Ranking single swaps in an antibody Fv against SdpR

The binder covered a largely acidic surface of the transcriptional repressor SdpR. One part was a helix lined with glutamates, with a valine set among them. The other was a stretch of strands presenting a glutamate, an arginine and a tyrosine, and nearby loops completed the site. All structures and binding effects described here were predicted by computation, and none was measured.

Target sequence: MGDVFKALADPTRRAILDELTDRDGQTLFEICGRLIARHGLGSSRQAISQHLEVLAQAGLVETRRDGRYKFHYINTEPLEPIVERWLRTPDWNTPEKDTGGSGDQNEEGATT

Starting antibody Fv: VH: QVQLQESGPGLVKPSETLSLTCTVSGFSVSLSSYHWVRQAPGKGLEWLGVIEASGSTDYNTPFTSRLTISVDTSKNQFSLKLSSVTAADTAVYYCARQLNTYFLHWGQGTLVTVSS VL: EIVLTQSPDFQSVTPKEKVTITCRASQSIDSDLHWYQQKPDQSPKLLIKHAAILQSGIPSRFSGSGSGTDFTLTINSLEAEDAATYYCQQNRQRPATFGQGTKLEIK

In silico complex, binder last:
Amino acid sequence: MGDVFKALADPTRRAILDELTDRDGQTLFEICGRLIARHGLGSSRQAISQHLEVLAQAGLVETRRDGRYKFHYINTEPLEPIVERWLRTPDWNTPEKDTGGSGDQNEEGATT
Amino acid sequence: QVQLQESGPGLVKPSETLSLTCTVSGFSVSLSSYHWVRQAPGKGLEWLGVIEASGSTDYNTPFTSRLTISVDTSKNQFSLKLSSVTAADTAVYYCARQLNTYFLHWGQGTLVTVSS
Amino acid sequence: EIVLTQSPDFQSVTPKEKVTITCRASQSIDSDLHWYQQKPDQSPKLLIKHAAILQSGIPSRFSGSGSGTDFTLTINSLEAEDAATYYCQQNRQRPATFGQGTKLEIK
């Protein structure tokens, strides 16, 4: 599987993911049109196809074929380790009732 | 690796309340929609309800008067309470995590028998 | 509520043969139809999402097709470990619903 961080580093690839979040299951043609109309990104179809391949290698885009059309879907599963790693909601509200000391410690009991 | 595990009593008397907890590890209970699904012995899967990341709940129509789904964010758990149970509520109960519109992660299931 | 009707209810199949299971929705759900496998005494496992996208880790002998109201799960060369019950599912509209299931047995 390709590197998720590398795949997310490009602003056009982030815009592609935004468009698939707004409307999943798009063809290359539809994605290109929405990038022009909503993001002002006039990249060629070949360039967008290459971006979609990078996203697919990272697992962030998956495809379904229906006849001659290829539909692209966002897959957010590879993003879950990032959320768990850095966006988990910790319990910052530590009980302060068992601290007998008066230190200027800021490790536990930080309440903000 | 997201994992879900159901826990609770396996035997419940008729007219009492069935109470189950799903413990979620590897992902926040506050950042997805989580579901309860049950399966009576030898039967198919039946959707019971959902608790969304917002805390909003939605219940399948036959259960709206008896079912409560709640969340405990400090323990990363969500729970099911089904009141006034009968033998018809005997089933394996599954918790599941929704991604997009499908159920990607499932608990192992826990059998609850309603019997005198 | 959207009713999903599977066919057949039960099928006994020789290994290496092709198996086809259908699911019909009572109204259009576009491609928002998902397939699960459930082996005895196990929880359901996602096989196919969005009608035709194979879930990671699922063998390539499984495939799905369809859109609108008519959907098909295909197992191209049945293996002994494929003996299970298969369910289609939608969650485009609440309540989420499942098909009644299709039980596959191996001869």
């Amino acid at each position: 599987m390709g590197d998720v961080f590398k795949a997310l580093a490009d602003p056009t690839r982030r815009a592609i993911l935004d468009e698939l979040t707004d409307r999943d299951g798009q063809t290359l043609f539809e994605i290109c049109g929405r990038l022009i109309a909503r993001h002002g990104l006039g990249s060629s179809r070949q360039a967008i196809s290459q971006h979609l391949e990078v996203l697919a290698q990272a697992g962030l885009v998956e495809t379904r074929r229906d006849g001659r059309y290829k539909f692209h879907y966002i897959n957010t599963e590879p993003l879950e380790p990032i959320v768990e790693r850095w966006l988990r909601t910790p319990d910052w509200n530590t009980p302060e009732k068992d601290t007998g000391g008066s230190g200027d410690q800021n490790e536990e009991g930080a309440t903000t | 690796q997201v994992q879900l595990q159901e826990s609770g009593p396996g035997l419940v008397k008729p007219s009492e309340t069935l109470s189950l907890t799903c413990t979620v590890s590897g992902f926040s209970v506050s950042l997805s929609s989580y579901h309860w699904v049950r399966q009576a012995p030898g039967k198919g899967l039946e959707w019971l309800g959902v608790i969304e990341a917002s805390g909003s709940t939605d219940y399948n129509t036959p259960f709206t008067s008896r079912l409560t789904i709640s969340v405990d964010t400090s323990k990363n758990q969500f729970s099911l309470k089904l009141s006034s149970v009968t033998a018809a509520d005997t089933a394996v109960y599954y918790c599941a995590r929704q991604l997009n519109t499908y159920f990607l992660h499932w608990g192992q299931g826990t059998l609850v028998t309603v019997s005198s | 509520e959207i009713v999903l009707t599977q066919s057949p209810d039960f099928q006994s199949v020789t290994p290496k043969e092709k198996v086809t299971i259908t699911c019909r929705a009572s109204q259009s759900i576009d491609s928002d139809l998902h397939w699960y496998q459930q082996k005895p005494d196990q929880s359901p496992k996602l096989l196919i999402k969005h009608a035709a996208i194979l879930q990671s880790g699922i063998p390539s002998r499984f495939s799905g097709s369809g859109s609108g109201t008519d959907f098909t799960l295909t197992i191209n060369s049945l293996e002994a470990e494929d003996a299970a019950t298969y369910y289609c599912q939608q969650n485009r509209q609440r309540p989420a619903t499942f098909g009644q299931g299709t039980k596959l047995e191996i001869k």

The prefixes H: and L: mark the binder's heavy and light chains, and residues without a prefix belong to the target. Numbering runs sequentially along each chain and follows no antibody scheme.

In the starting model, the heavy chain covered the helix. H:Phe27 lay against Glu80 and Val83, H:Arg97 formed a salt bridge with Glu80, and H:Leu99 and H:Leu104 rested on Glu77, while H:Asn100 hydrogen-bonded to Asp24 in a loop. The light chain covered the strands, where L:Lys49 paired with Glu62 and residues of CDR-L1 and CDR-L2 gathered around Arg64 and Tyr73. Each design below made one swap in the running best, which at first was the starting Fv, and was ranked against it.

1. The swap H:G26H replaced a CDR-H1 glycine that only grazed Glu84 on the target helix. The design ranked better and became the running best. The histidine lay against Glu84 and formed a hydrogen bond with it. The gain probably came from placing a side chain against a part of the helix that glycine could hardly reach, and it need not have depended on the hydrogen bond.

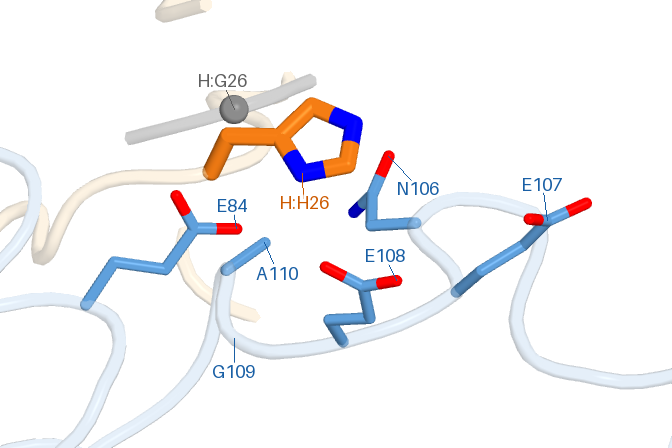
H:G26H is shown with Glu84 and the stretch from Asn106 to Ala110, with the old side chain in gray, the new one in orange and target residues in blue. In every panel, a dashed line is a polar contact in that particular model; the description keeps to bonds found in a majority of the models.

2. In CDR-L2, L:A52H put an imidazole ring in place of a methyl group that sat against Arg64. This design ranked worse, and the alanine stayed. The histidine still touched Arg64, but it found no new partner and the binder shifted on the target. A small residue may have let this loop settle more comfortably against the strand.

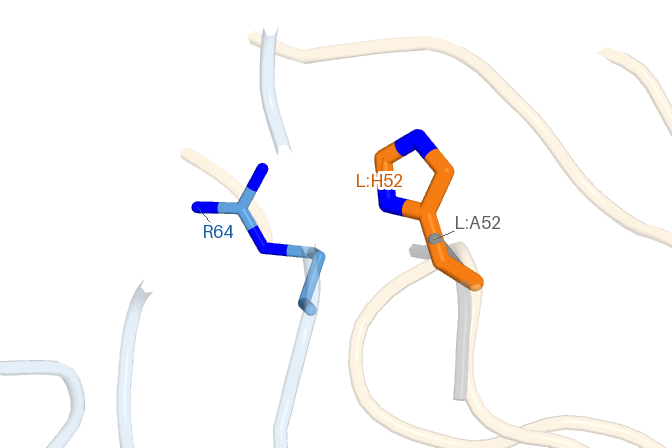
L:A52H is shown beside the target's Arg64.

3. The framework residue L:Lys49, which formed a salt bridge with Glu62, was changed by L:K49Y. The result ranked far worse and was set aside. The binder could no longer be placed reliably on the target, so no contacts could be assigned to the tyrosine. A neutral ring cannot supply the lysine's charge pair, and that loss was a likely cause.

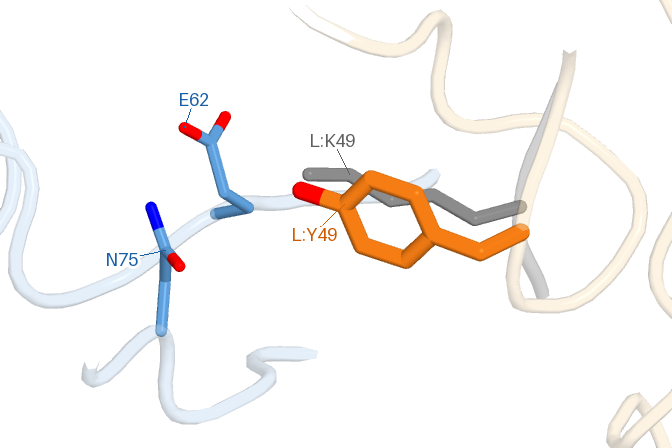
L:K49Y is shown with the target's Glu62 and Asn75.

4. With L:K49R, the same lysine, the partner of Glu62, became an arginine. The design ranked far worse than the running best, and again no trustworthy binding pose emerged. Positive charge alone was evidently not enough. Arginine ends in a broad, flat guanidinium group, which may not have fitted where the compact amine of lysine met the glutamate.

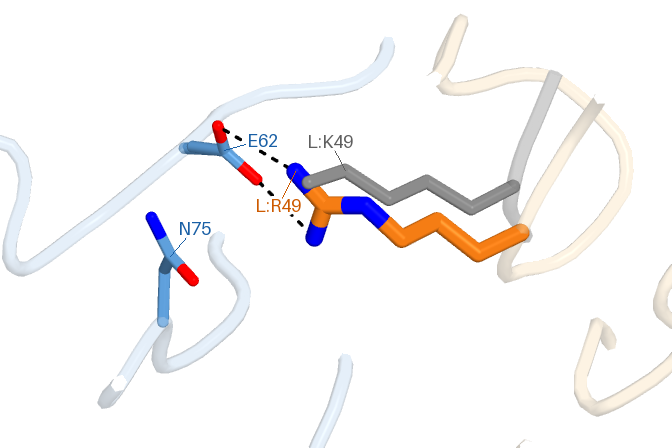
L:K49R is shown with Glu62 and Asn75 of the target.

5. The swap H:H26K exchanged the histidine that touched and hydrogen-bonded to Glu84 for a lysine. The ranking was about the same, so the histidine was retained. In a shifted pose, the lysine lay against Glu84 without the hydrogen bond. This suggested that side-chain contact with Glu84 mattered more than that particular bond.

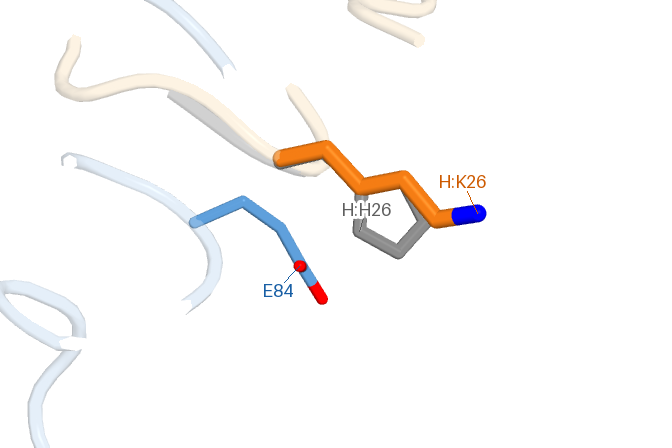
H:H26K is shown near Glu84, with the old binder superimposed on the new pose.

6. Next door, H:F27K put a lysine in place of the aromatic ring that rested on Glu80 and Val83. It ranked worse and was not kept. The lysine only brushed Glu80 and Glu84, the binder moved, and H:His26 lost both its hydrogen bond and its packing with Glu84. Although a positive charge might seem suited to an acidic helix, the ring's nonpolar bulk appeared more useful here, perhaps also because it held its neighbor in position.

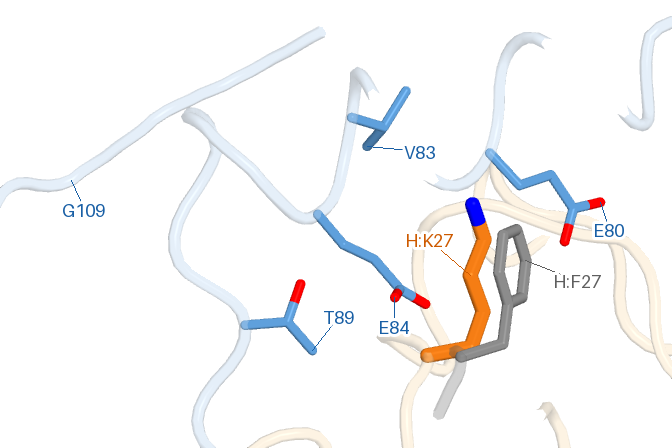
H:F27K is shown with Glu80, Val83, Glu84, Thr89 and Gly109.

7. H:Ser28 had no lasting contact with the target, and H:S28R gave this position a long, positively charged side chain. The design ranked about level with the running best, which stayed as it was. The arginine reached Thr89 with a hydrogen bond, and the pose shifted. A polar bond made by a flexible side chain may have done little more than repay the cost of ordering it and displacing water.

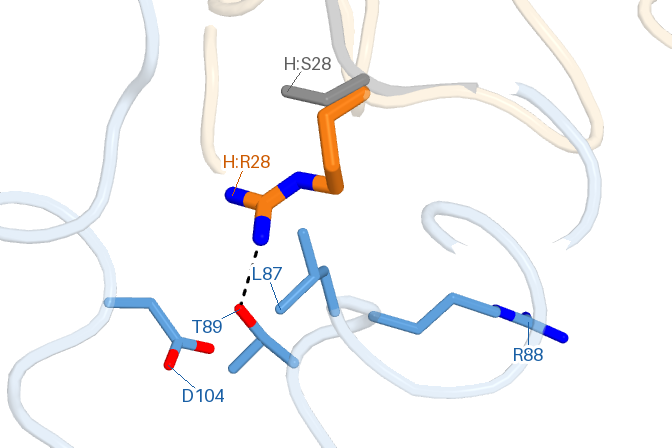
H:S28R is shown with Leu87, Arg88, Thr89 and Asp104, with the old binder overlaid on the new pose.

8. In the light chain, L:Q55R replaced a CDR-L2 glutamine that made only glancing contact with Glu77. The ranking was essentially unchanged, and the glutamine remained. The arginine formed no persistent contact with the target. A nearby glutamate did not guarantee a salt bridge, and the lost contact had probably contributed little.

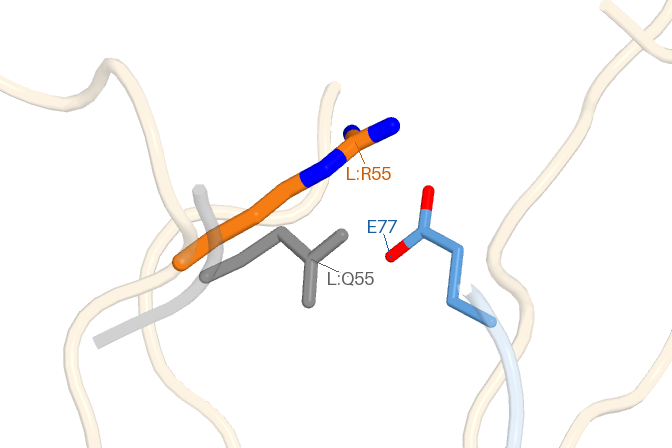
L:Q55R is shown with the target's Glu77.

9. The swap H:S28E placed a negative charge where the CDR-H1 serine had no regular target partner. This design ranked about the same and was not carried forward. The glutamate did form a salt bridge with Arg88. Charged groups are already well solvated by water, which may explain why pairing them at the edge of the site brought no clear benefit.

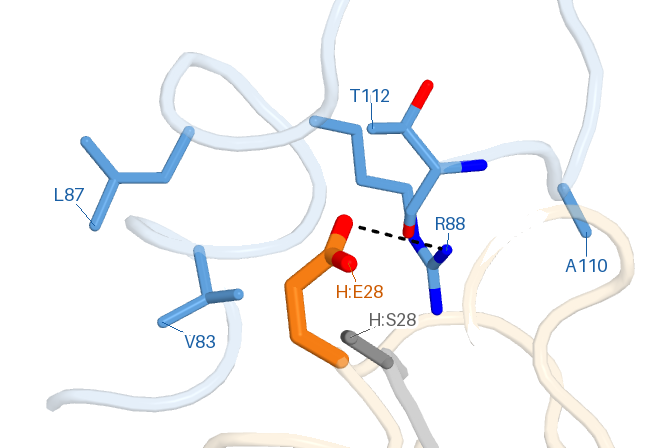
H:S28E is shown with Val83, Leu87, Arg88, Ala110 and Thr112.

10. L:K49P substituted a proline for the lysine that paired with Glu62. It ranked far worse, so the lysine was kept. The modelled complex was too uncertain to show what the proline touched. Proline has neither the reach nor the charge for the salt bridge, and it may also have strained the framework backbone leading into CDR-L2.

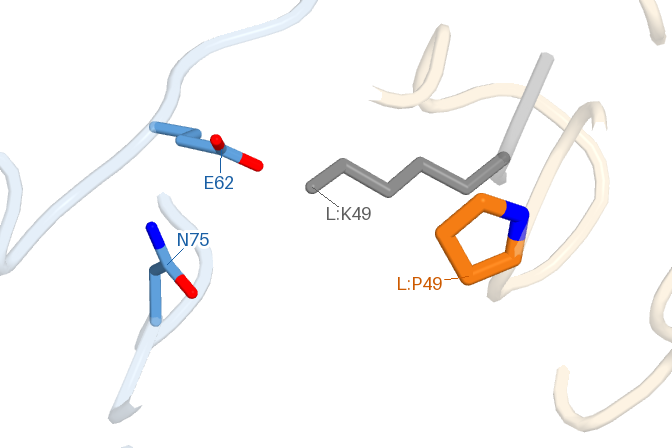
L:K49P is shown alongside Glu62 and Asn75.

11. With L:A52W, the alanine lying against Arg64 became a tryptophan. The design ranked worse and was dropped. The indole touched Arg64 and extended to Asp66, so the contacts alone did not explain the result. Taken with the histidine in design 2, it suggested that bulky rings fitted this position less well than alanine, even when they reached more of the target.

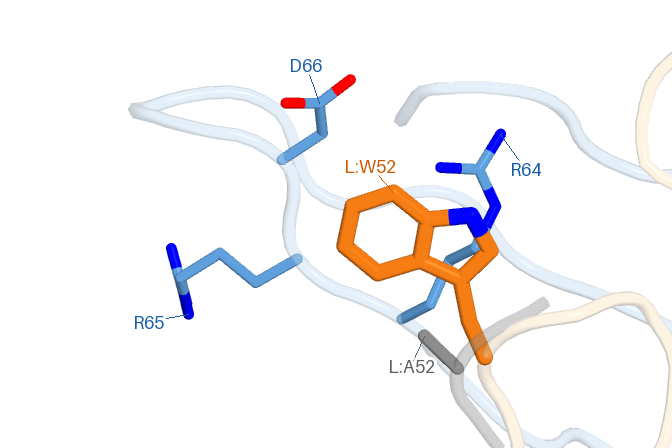
L:A52W is shown with Arg64, Arg65 and Asp66.

12. In CDR-L1, L:S31A removed a hydroxyl group. The serine had hydrogen-bonded to Tyr73 in the starting model, but in the running best it bonded to Arg64 and lay against it. The design ranked better and became the running best, carrying L:S31A together with H:G26H. The alanine kept the packing against Arg64 without the hydrogen bond. Possibly the hydroxyl had cost more to take out of water than its bond returned, whereas a methyl group could sit against the arginine without that penalty.

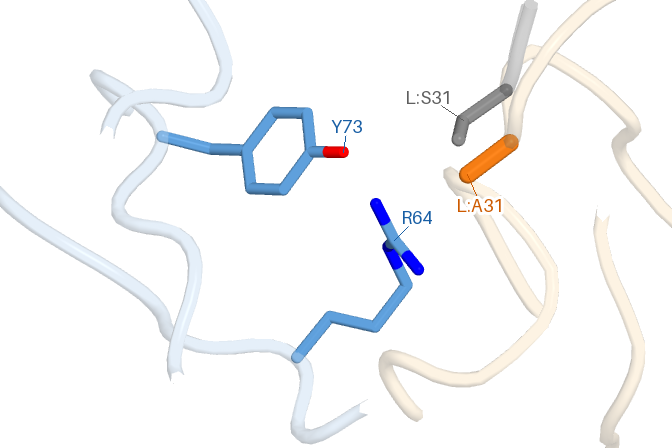
L:S31A is shown with the target's Arg64 and Tyr73.

13. The swap H:S28P put a proline in place of the CDR-H1 serine, which still made no stable contact with the target. This design ranked better and took over as the running best. The pose shifted, and the proline settled against Val83 and Trp92. Its nonpolar ring probably suited these hydrophobic partners, whereas arginine and glutamate had made polar contacts elsewhere. Proline's restricted backbone may also have steadied the loop.

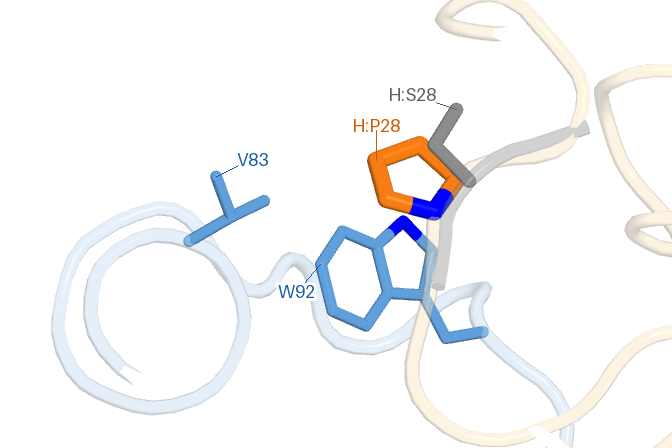
H:S28P is shown with Val83 and Trp92, with the old binder superimposed on the new pose.

14. L:K49P was made again, now in a binder that also carried L:S31A and H:S28P, with the lysine still bridging to Glu62. The design ranked worse and was discarded. The proline held no consistent contact with the target, so the missing salt bridge was again a likely cause. The drop was smaller than in design 10, perhaps because the intervening swaps helped support the complex, though their separate roles in this were not tested.

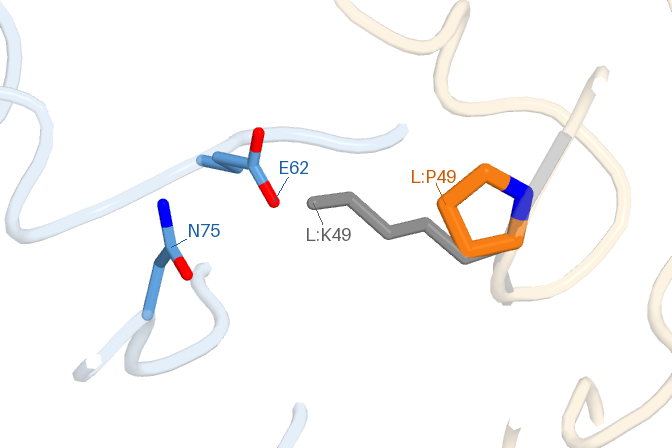
L:K49P is shown with the target residues Glu62 and Asn75.

15. In CDR-L2, L:H50M replaced a histidine that rested against Tyr73. The design ranked worse, leaving the running best unchanged. Methionine contacted the same tyrosine, so no lost partner accounted for the difference. A flat, rigid ring may simply have matched the aromatic side chain better than a flexible thioether did.

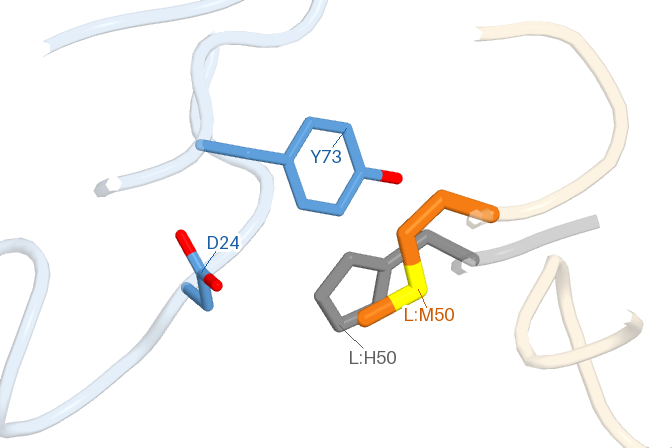
L:H50M is shown with Asp24 and Tyr73.

The best design overall was design 13, which combined H:G26H, H:S28P and L:S31A. It ranked far better than the starting Fv, and its interface was predicted with confidence. In that model, the framework residue H:Asn76 also lay against Trp92, and L:Gln55 formed a hydrogen bond with Glu77.

Final design: VH: QVQLQESGPGLVKPSETLSLTCTVSHFPVSLSSYHWVRQAPGKGLEWLGVIEASGSTDYNTPFTSRLTISVDTSKNQFSLKLSSVTAADTAVYYCARQLNTYFLHWGQGTLVTVSS VL: EIVLTQSPDFQSVTPKEKVTITCRASQSIDADLHWYQQKPDQSPKLLIKHAAILQSGIPSRFSGSGSGTDFTLTINSLEAEDAATYYCQQNRQRPATFGQGTKLEIK

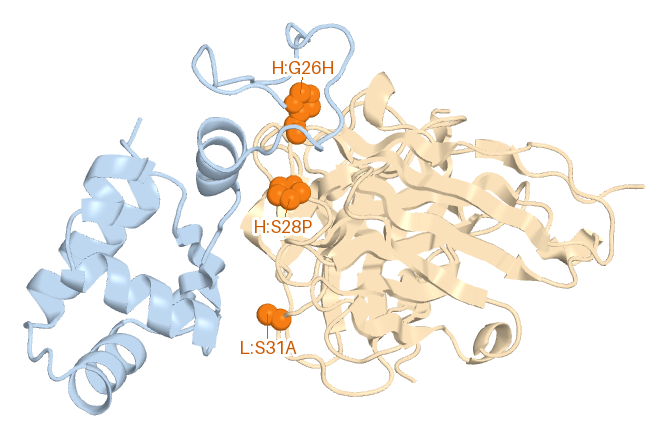
The whole final complex is shown with the target in pale blue, the binder in pale orange and the side chains that differ from the start as orange spheres.

On the helical side of this SdpR site, the predictions favored a CDR-H1 that packed closely against the target. That meant a side chain able to reach Glu84 at H:26, where histidine and lysine ranked alike, a phenylalanine at H:27 against Glu80 and Val83, and a compact, nonpolar proline at H:28 against Val83 and Trp92. CDR-H3 supplied the salt bridge from H:Arg97 to Glu80, the leucines against Glu77 and the hydrogen bond from H:Asn100 to Asp24, although no swap tested these.

Over the strands, the predictions favored lysine specifically at L:49 opposite Glu62, a histidine ring at L:50 against Tyr73, and small alanines at L:31 and L:52 beside Arg64. The untested L:Ile53 lay across the same surface. The rankings argued against replacing L:Lys49, even with arginine, putting bulky rings at L:52, or trading the rings at H:27 and L:50 for flexible chains. Added charges at H:28 and L:55 brought no clear gain. Despite the many charges on this surface, predicted binding improved with well-fitting side chains around the existing salt bridges, and an extra polar contact was not enough on its own.